A tryptophan set just after a proline, in a loop of the target, was the most distinctive residue of a site made mostly of loops. The target was an S-adenosyl-L-methionine-dependent methyltransferase from Pleosporales, and the binder was a helical miniprotein of 87 residues. Every structure and binding outcome described here was computed, not measured.

Target sequence: MSVDPSNVTAPKSAAPTQNQDRLKQHFAGRPESVHASRWDDLWKAGDFLPWDRGYTNPALIDTLHEKKELLGSPLKSDGSRKRALVPGCGKGYDLALLAAHGYDAYGIEISENAATAARKYLENPGEGKEGEYKVKDEKVGKGKTEIVLGDFFKDEWAQGAGGIGEGFDLIYDITFLSALPISLRATWAARMAELLAPTGILICLEFPTHKPLLSGGPPFPLPSVVYEELFKRPGEEISYDDAGKVVKSDKGESEEALVRVGYWKPARTHQVGIINGEVKDFVSVWKHK

Starting binder sequence: MLDAFEDFLLNNEHFDEYLEFLYEVLSSIYKDSGLKDKIKKVIQELRDNQEQFKNFEDFMKTFEEAAKKYGLPELTNEQFNQLMFYL

A model of the two together, with the target as the first chain:
């Protein structure tokens, strides 16, 4: 859950300027902004957090357990720990899970109140709802969890993660892309490609795939084709028709493309991903081309 | 969010799609097929009052009044949070 912009031009492939941020706020038909202050106020109040389910999404639990051949070891060849990144990590449930699997897990949160809540939770997270925080392999051990405060699209948070370096070995997106204005999708894709290590794995829980395409957000509708087109040419804007459907590009993959190496409907997912007993979510797994 | 919802209010086709989605969401949240007729009545009341909504608060006020009127059980806190996450 959670919470907290293409070839958007060559300047935009780096970081947006103040003028570019104002232009993104005018993206057609969407709420004026999903911005740090508004999310921070909700975390501060503490009594209305609809994105916070109180537990790790079961789809990630099952993915880490069942897809080890696809994901590989949480350790590098020299025995050091791979680094995992969760943008918009909320209270950090997924960090506790990733650490139990042996990753050094870092969560980026722009909200100071969310970061404070996450650090407090992670001090004593217990064993999890189904024991998912227990060490999974005693020979590998448990990695660390760290919350870094900052804007995912900028680099200030990176000091708290030891720098970006070659990137992160695993990145997990759940409810972060769906919380962003549609105008930031291309920038998100470019940023994911930039932060993903050359041999890294990006896991997306694709949600909400079934929400009416023009209904607005957050969460903004994310049928799987959106991810496919965004990663074909990360940083480039994708096109939508008058009904909100993606207009597939006839261009080929860019050099920065992420390619899908896994795609399935999870047997279990968060409650909001299930409508009348039917799972609507997908798990997708991506690597550099 | 409020700006996108206001744009919905101006387009009948999109508002109908939103109400169909809301029907499915409420059916899923209540998990009781015996409530489907009551849910349909609430949805119809939302549709009938489309022109009166100026914002999300008006929409939610009408939803709550209709739910009470037609005898839908009060949502638990968890059910309410699920609904608001969809909306």

In the starting model, the binder's Phe8, His14, Tyr18 and Phe21 lay along the target loop from His210 to Ser215, and its Ser28 hydrogen-bonded near target Asn276. From the binder's fifth helix, Phe85 reached into a nonpolar cluster of target Pro50, Trp51, Phe207, Pro219 and Val272.

The first variant, with glutamine in place of the binder's Ala4, left predicted affinity about the same. Both residues only grazed target Gly216 from the binder's N-terminal loop, so the longer polar side chain apparently found no partner. The starting sequence remained the working design.

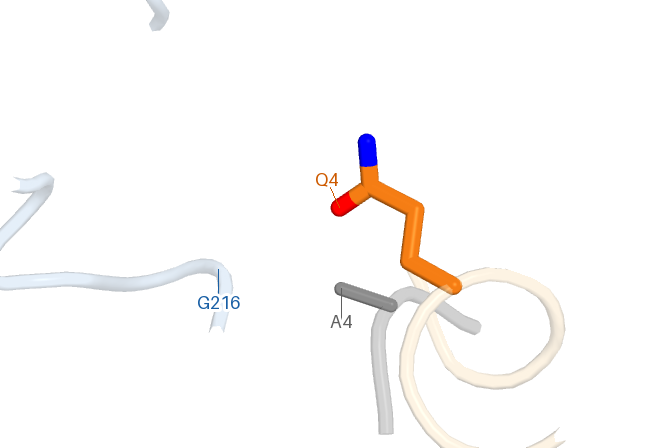
Glutamine (orange) in place of Ala4 (gray) near target Gly216 (blue), with the old binder overlaid on the new pose. The close-ups each come from a single predicted structure, whose polar contacts are dashed; only those that persist from model to model count as bonds in the text.

Glutamate in place of Asp3, tyrosine in place of Phe21, threonine in place of Ser28 and methionine in place of Leu75 were together predicted to stabilize the complex. In the second helix, Thr28 gave up serine's hydrogen bond to the backbone of target Ile274 and added one to Asn276, while Tyr21 kept the ring contacts with target His210, Lys211 and Pro212. In the loops, Glu3 brushed the target and Met75 made no lasting contact. The binder also shifted, and its Tyr86 exchanged a backbone partner at target Val272 for Gln271 and Ile274. No single edit could be credited, and all four were carried forward.

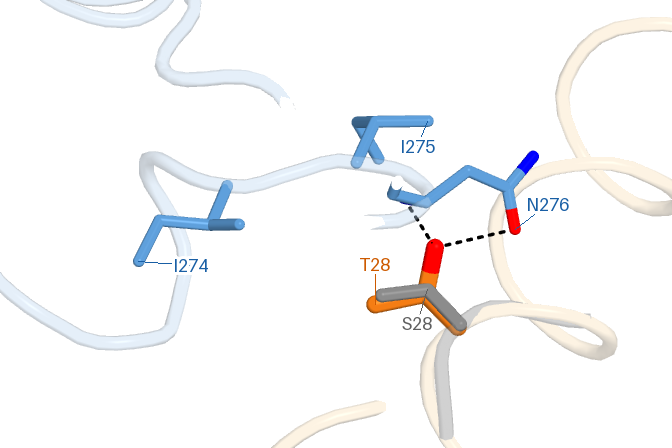
Threonine in place of Ser28 beside target Ile274, Ile275 and Asn276, with the old binder overlaid.

With serine in place of Met1 and glutamate in place of Tyr21, predicted affinity fell sharply. Met1 had rested on target Ile182, and Tyr21 against His210 to Pro212, but the variant could not be placed reliably. Losing nonpolar surface at either position may have been responsible. Neither edit was kept.

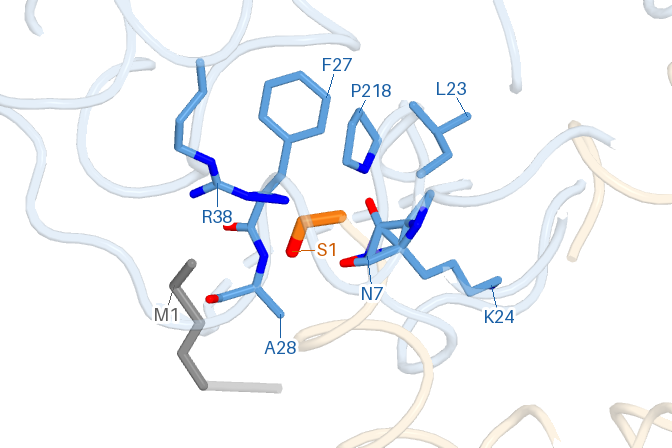
Serine in place of Met1, overlaid on the earlier pose, with target residues including Phe27, Ala28 and Pro218.

A variant combining aspartate in place of Glu17, leucine in place of Phe56, valine in place of Glu57 and phenylalanine in place of Leu87 was disfavored by the calculation. The binder sat differently, with fourth-helix positions 56 and 57 no longer touching target Thr17, Gln20 and Lys24. The shorter Asp17 scarcely reached target Pro212, and the backbone of residue 87 kept its hydrogen bond to target Lys211 but lost that to Lys24. Any of these losses could have mattered, and the working design stood.

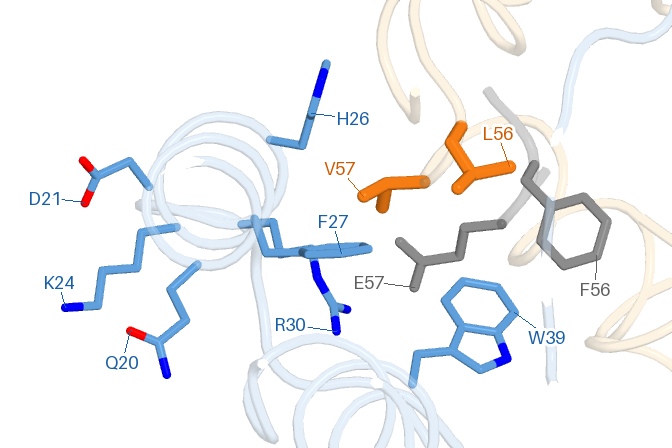
Valine in place of Glu57 and leucine in place of Phe56, with target residues including Gln20, Asp21 and Lys24.

Phenylalanine in place of Glu17 and arginine in place of Met60 were predicted to destabilize the complex severely, and were dropped. Glu17 had leaned on target Pro212 from the second helix, and Met60 on target Gln20 from the fourth. With no dependable model of the variant, the effects of the bulky ring and the new charge remained unexplained.

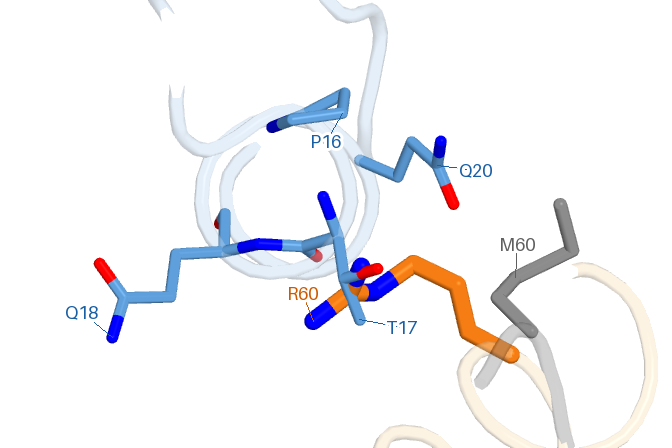
Arginine in place of Met60, overlaid on the earlier pose near target Pro16, Thr17, Gln18 and Gln20.

Valine in place of Phe8, made alone, raised predicted affinity and entered the working design. The first-helix phenylalanine had touched target Leu214 and Ser215, whereas valine touched only Leu214. As the pose adjusted, the binder's Phe85 gained contact with target Pro219 and its Met1 loosened from Ile182. The smaller nonpolar side chain may have let the binder settle more comfortably while still covering the leucine.

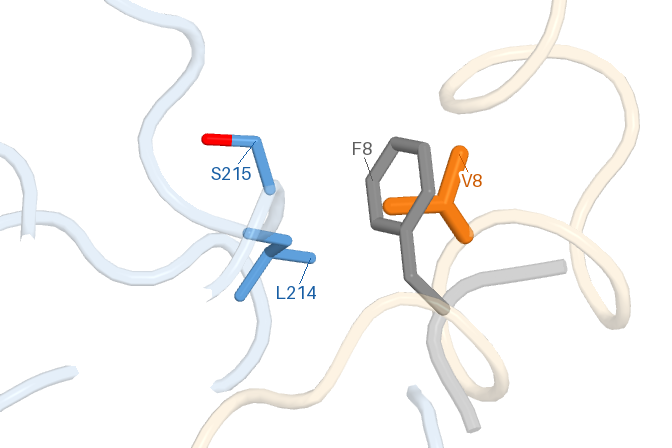
Valine in place of Phe8 beside target Leu214 and Ser215.

Glycine in place of Met1, paired with methionine in place of Phe85, was favored by the calculation. Phe85 had by then been touching target Trp51, Pro219 and Val272, while Met85 met Pro50, Trp51, Phe207 and Val272. A flexible thioether side chain may follow this ring-lined surface better than a rigid phenyl group, although the pairing left that unproven. Gly1 lost a faint contact with target Ile182, and the binder's Glu24 traded contact with target Ile275 for a hydrogen bond to Asn276. Both edits were retained.

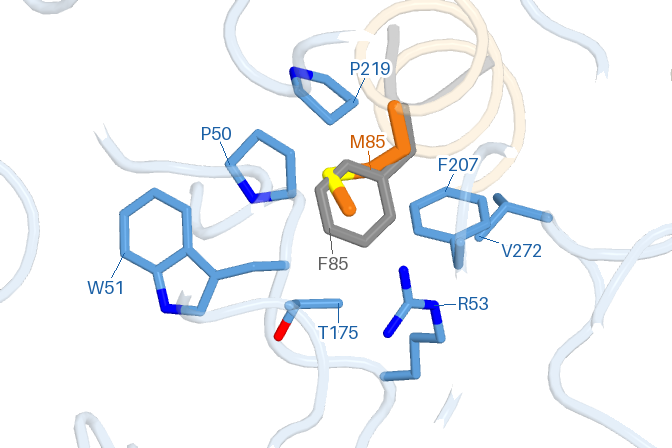
Methionine in place of Phe85 among target residues including Pro50, Trp51, Phe207 and Val272.

With aspartate in place of Glu3 and glutamate in place of Asp37, predicted affinity fell. Glu3 had come to hydrogen-bond with the backbone of target Ile182 and Ser183 and to lie against Ile182 and Phe220. Aspartate, one methylene shorter, made only glancing contacts. Position 37, in the third helix, had no stable contact either way, so lost reach at position 3 seemed the likelier cause. The edits were discarded.

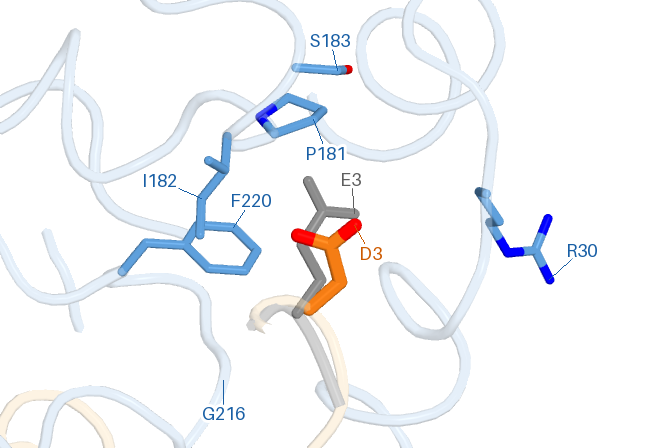
Aspartate in place of Glu3, with target residues including Ile182, Ser183 and Phe220.

Lysine in place of Leu2 together with aspartate in place of Met75 was strongly disfavored by the calculation and was not kept. Leu2 had nestled against target Ile182, Tyr240 and Gly244, while Met75 had no lasting partner on the target. No trustworthy pose emerged. Charging a nonpolar contact was one plausible cause, and disturbing the binder's own fold at position 75 was another.

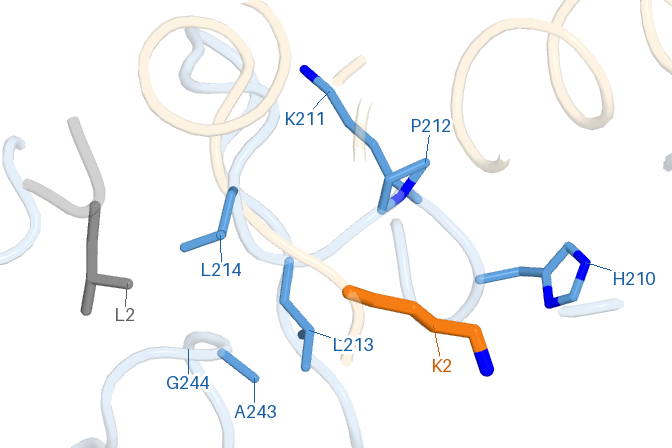
Lysine in place of Leu2, overlaid on the earlier pose, with target residues including Leu214, Ala243 and Gly244.

Tyrosine in place of Gln82 was enough by itself to make predicted affinity fall steeply. The fifth-helix glutamine had fitted against target Gln271 and Val272, and the variant had no well-defined placement. A large rigid ring perhaps lacked room there. Gln82 stayed.

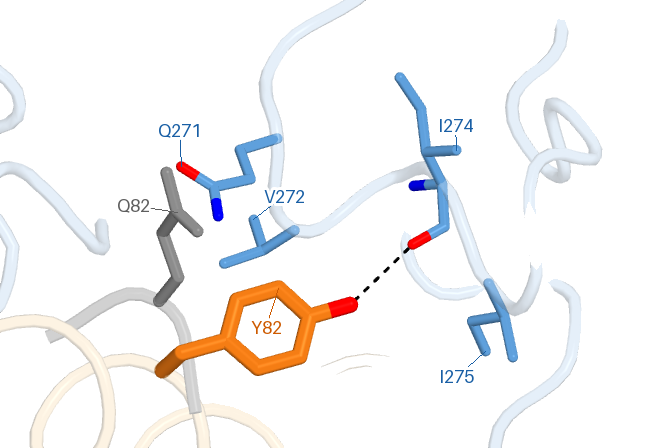
Tyrosine in place of Gln82, with target Gln271, Val272, Ile274 and Ile275.

Glycine in place of Ala4 and lysine in place of Glu57 were predicted to stabilize the complex, and both joined the working design. Glu57 had no persistent contact at that stage, but Lys57 formed a salt bridge with target Asp40 and lay against Trp43. Lysine plausibly suited this target helix by offering a positive tip to the acid and a hydrocarbon stem to the ring. Gly4, like alanine, only skimmed target Leu214 and Gly216, yet its flexibility may have helped its neighbors. Gly1 and Leu2 gained backbone-to-backbone hydrogen bonds with target Ser215 and Gly217, respectively, and Leu2 reached Trp43. The two edits' contributions could not be separated.

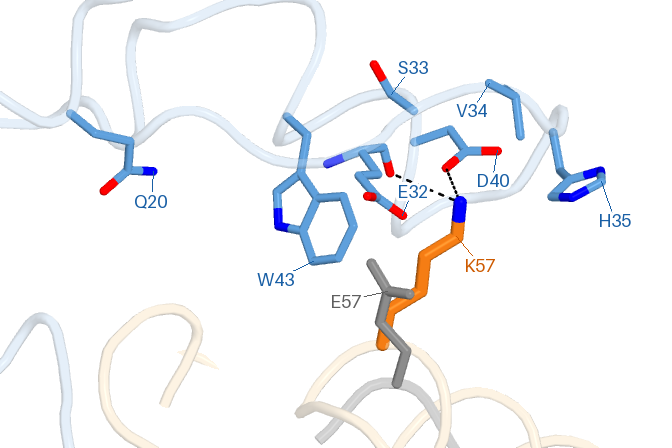
Lysine in place of Glu57, with target residues including His35, Asp40 and Trp43.

Phenylalanine in place of Tyr18 and aspartate in place of Lys57 lowered predicted affinity. Phe18 preserved the contacts with target Pro212 and Ser215. Asp57, however, left target Asp40 and Trp43 for a salt bridge with Arg22 and contact with Gln25, and the backbone hydrogen bonds of the binder's Gly1 and Leu2 disappeared. This pointed to the charge reversal, with the new salt bridge an inadequate replacement, though the missing hydroxyl could have contributed. The working design was unchanged.

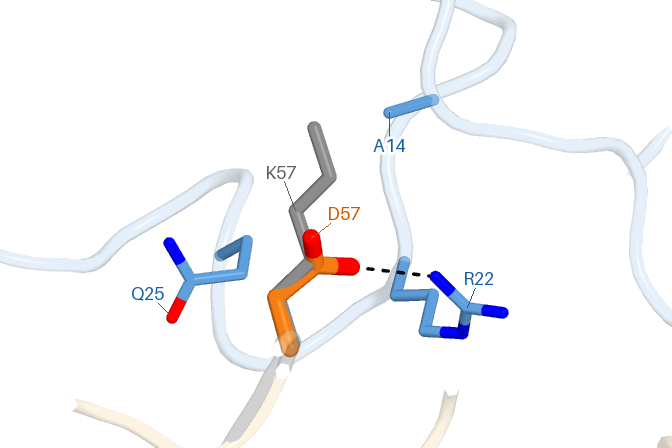
Aspartate in place of Lys57 near target Ala14, Arg22 and Gln25, with the old binder overlaid.

Tyrosine in place of Phe5 was predicted to destabilize the complex and was set aside. This loop residue touched the target only lightly, at Ser215 and Gly216 before and at Lys24 and Ser215 after. The binder shifted, gaining contacts with target Asn19, Gln20 and Lys24 but losing the backbone bonds to Ser215 and Gly217 and the contact between its Leu2 and target Trp43. The added hydroxyl seemed to act indirectly, by unseating the binder's N-terminus.

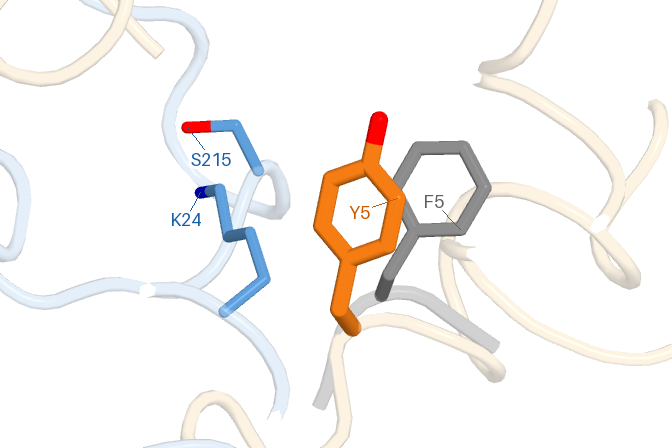
Tyrosine in place of Phe5 near target Lys24 and Ser215, with the old binder overlaid.

Leucine in place of Glu64 made no appreciable difference to predicted affinity. Unlike the glutamate, it reached target Trp39 from the fourth helix. The binder's Glu78 also gained a salt bridge with target Arg53, and its Phe80 met target Phe48. The contacts did not explain why these additions brought no benefit, and the edit was not adopted.

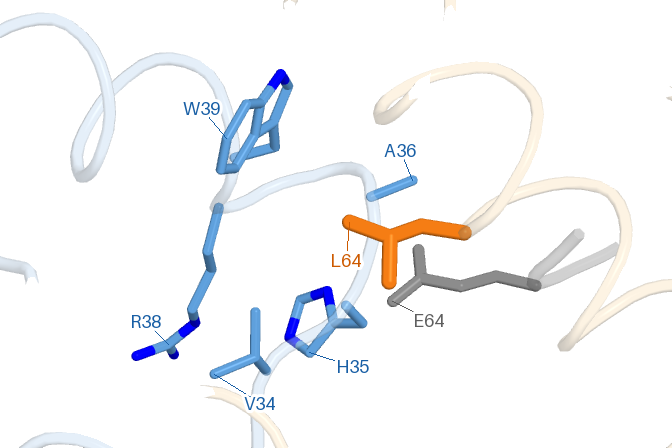
Leucine in place of Glu64, with target residues including Arg38 and Trp39.

The best design overall carried Gly1, Glu3, Gly4, Val8, Tyr21, Thr28, Lys57, Met75 and Met85. The calculation favored it over the start by a wide margin and modelled its interface with confidence.

Final binder sequence: GLEGFEDVLLNNEHFDEYLEYLYEVLSTIYKDSGLKDKIKKVIQELRDNQEQFKNFKDFMKTFEEAAKKYGLPEMTNEQFNQLMMYL

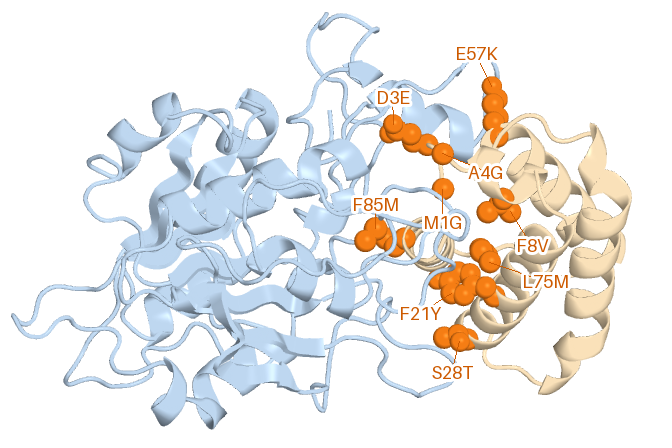
The whole final complex, with the target pale blue, the binder pale orange and side chains that differ from the start as orange spheres.

Taken together, the predictions favored a binder with a compact nonpolar residue at position 8 against target Leu214, and aromatic rings at 18 and 21 around target Pro212. The preferred fifth helix offered methionine at 85 to the Trp51 cluster, with glutamine at 82 and tyrosine at 86 beside target Val272. Threonine at 28 supplied hydrogen bonds to target Asn276, and lysine at 57 matched target Asp40 and Trp43. A flexible N-terminus with leucine at 2 and glutamate at 3 paired with the target backbone at Ser215 and Gly217. Among the gains, only Val8 was tested alone. The predictions argued against tyrosine at 5 or 82 and, less certainly because the edits came in groups, against lysine at 2, aspartate at 3, phenylalanine at 17, arginine at 60 and acidic residues at 21, 57 or 75.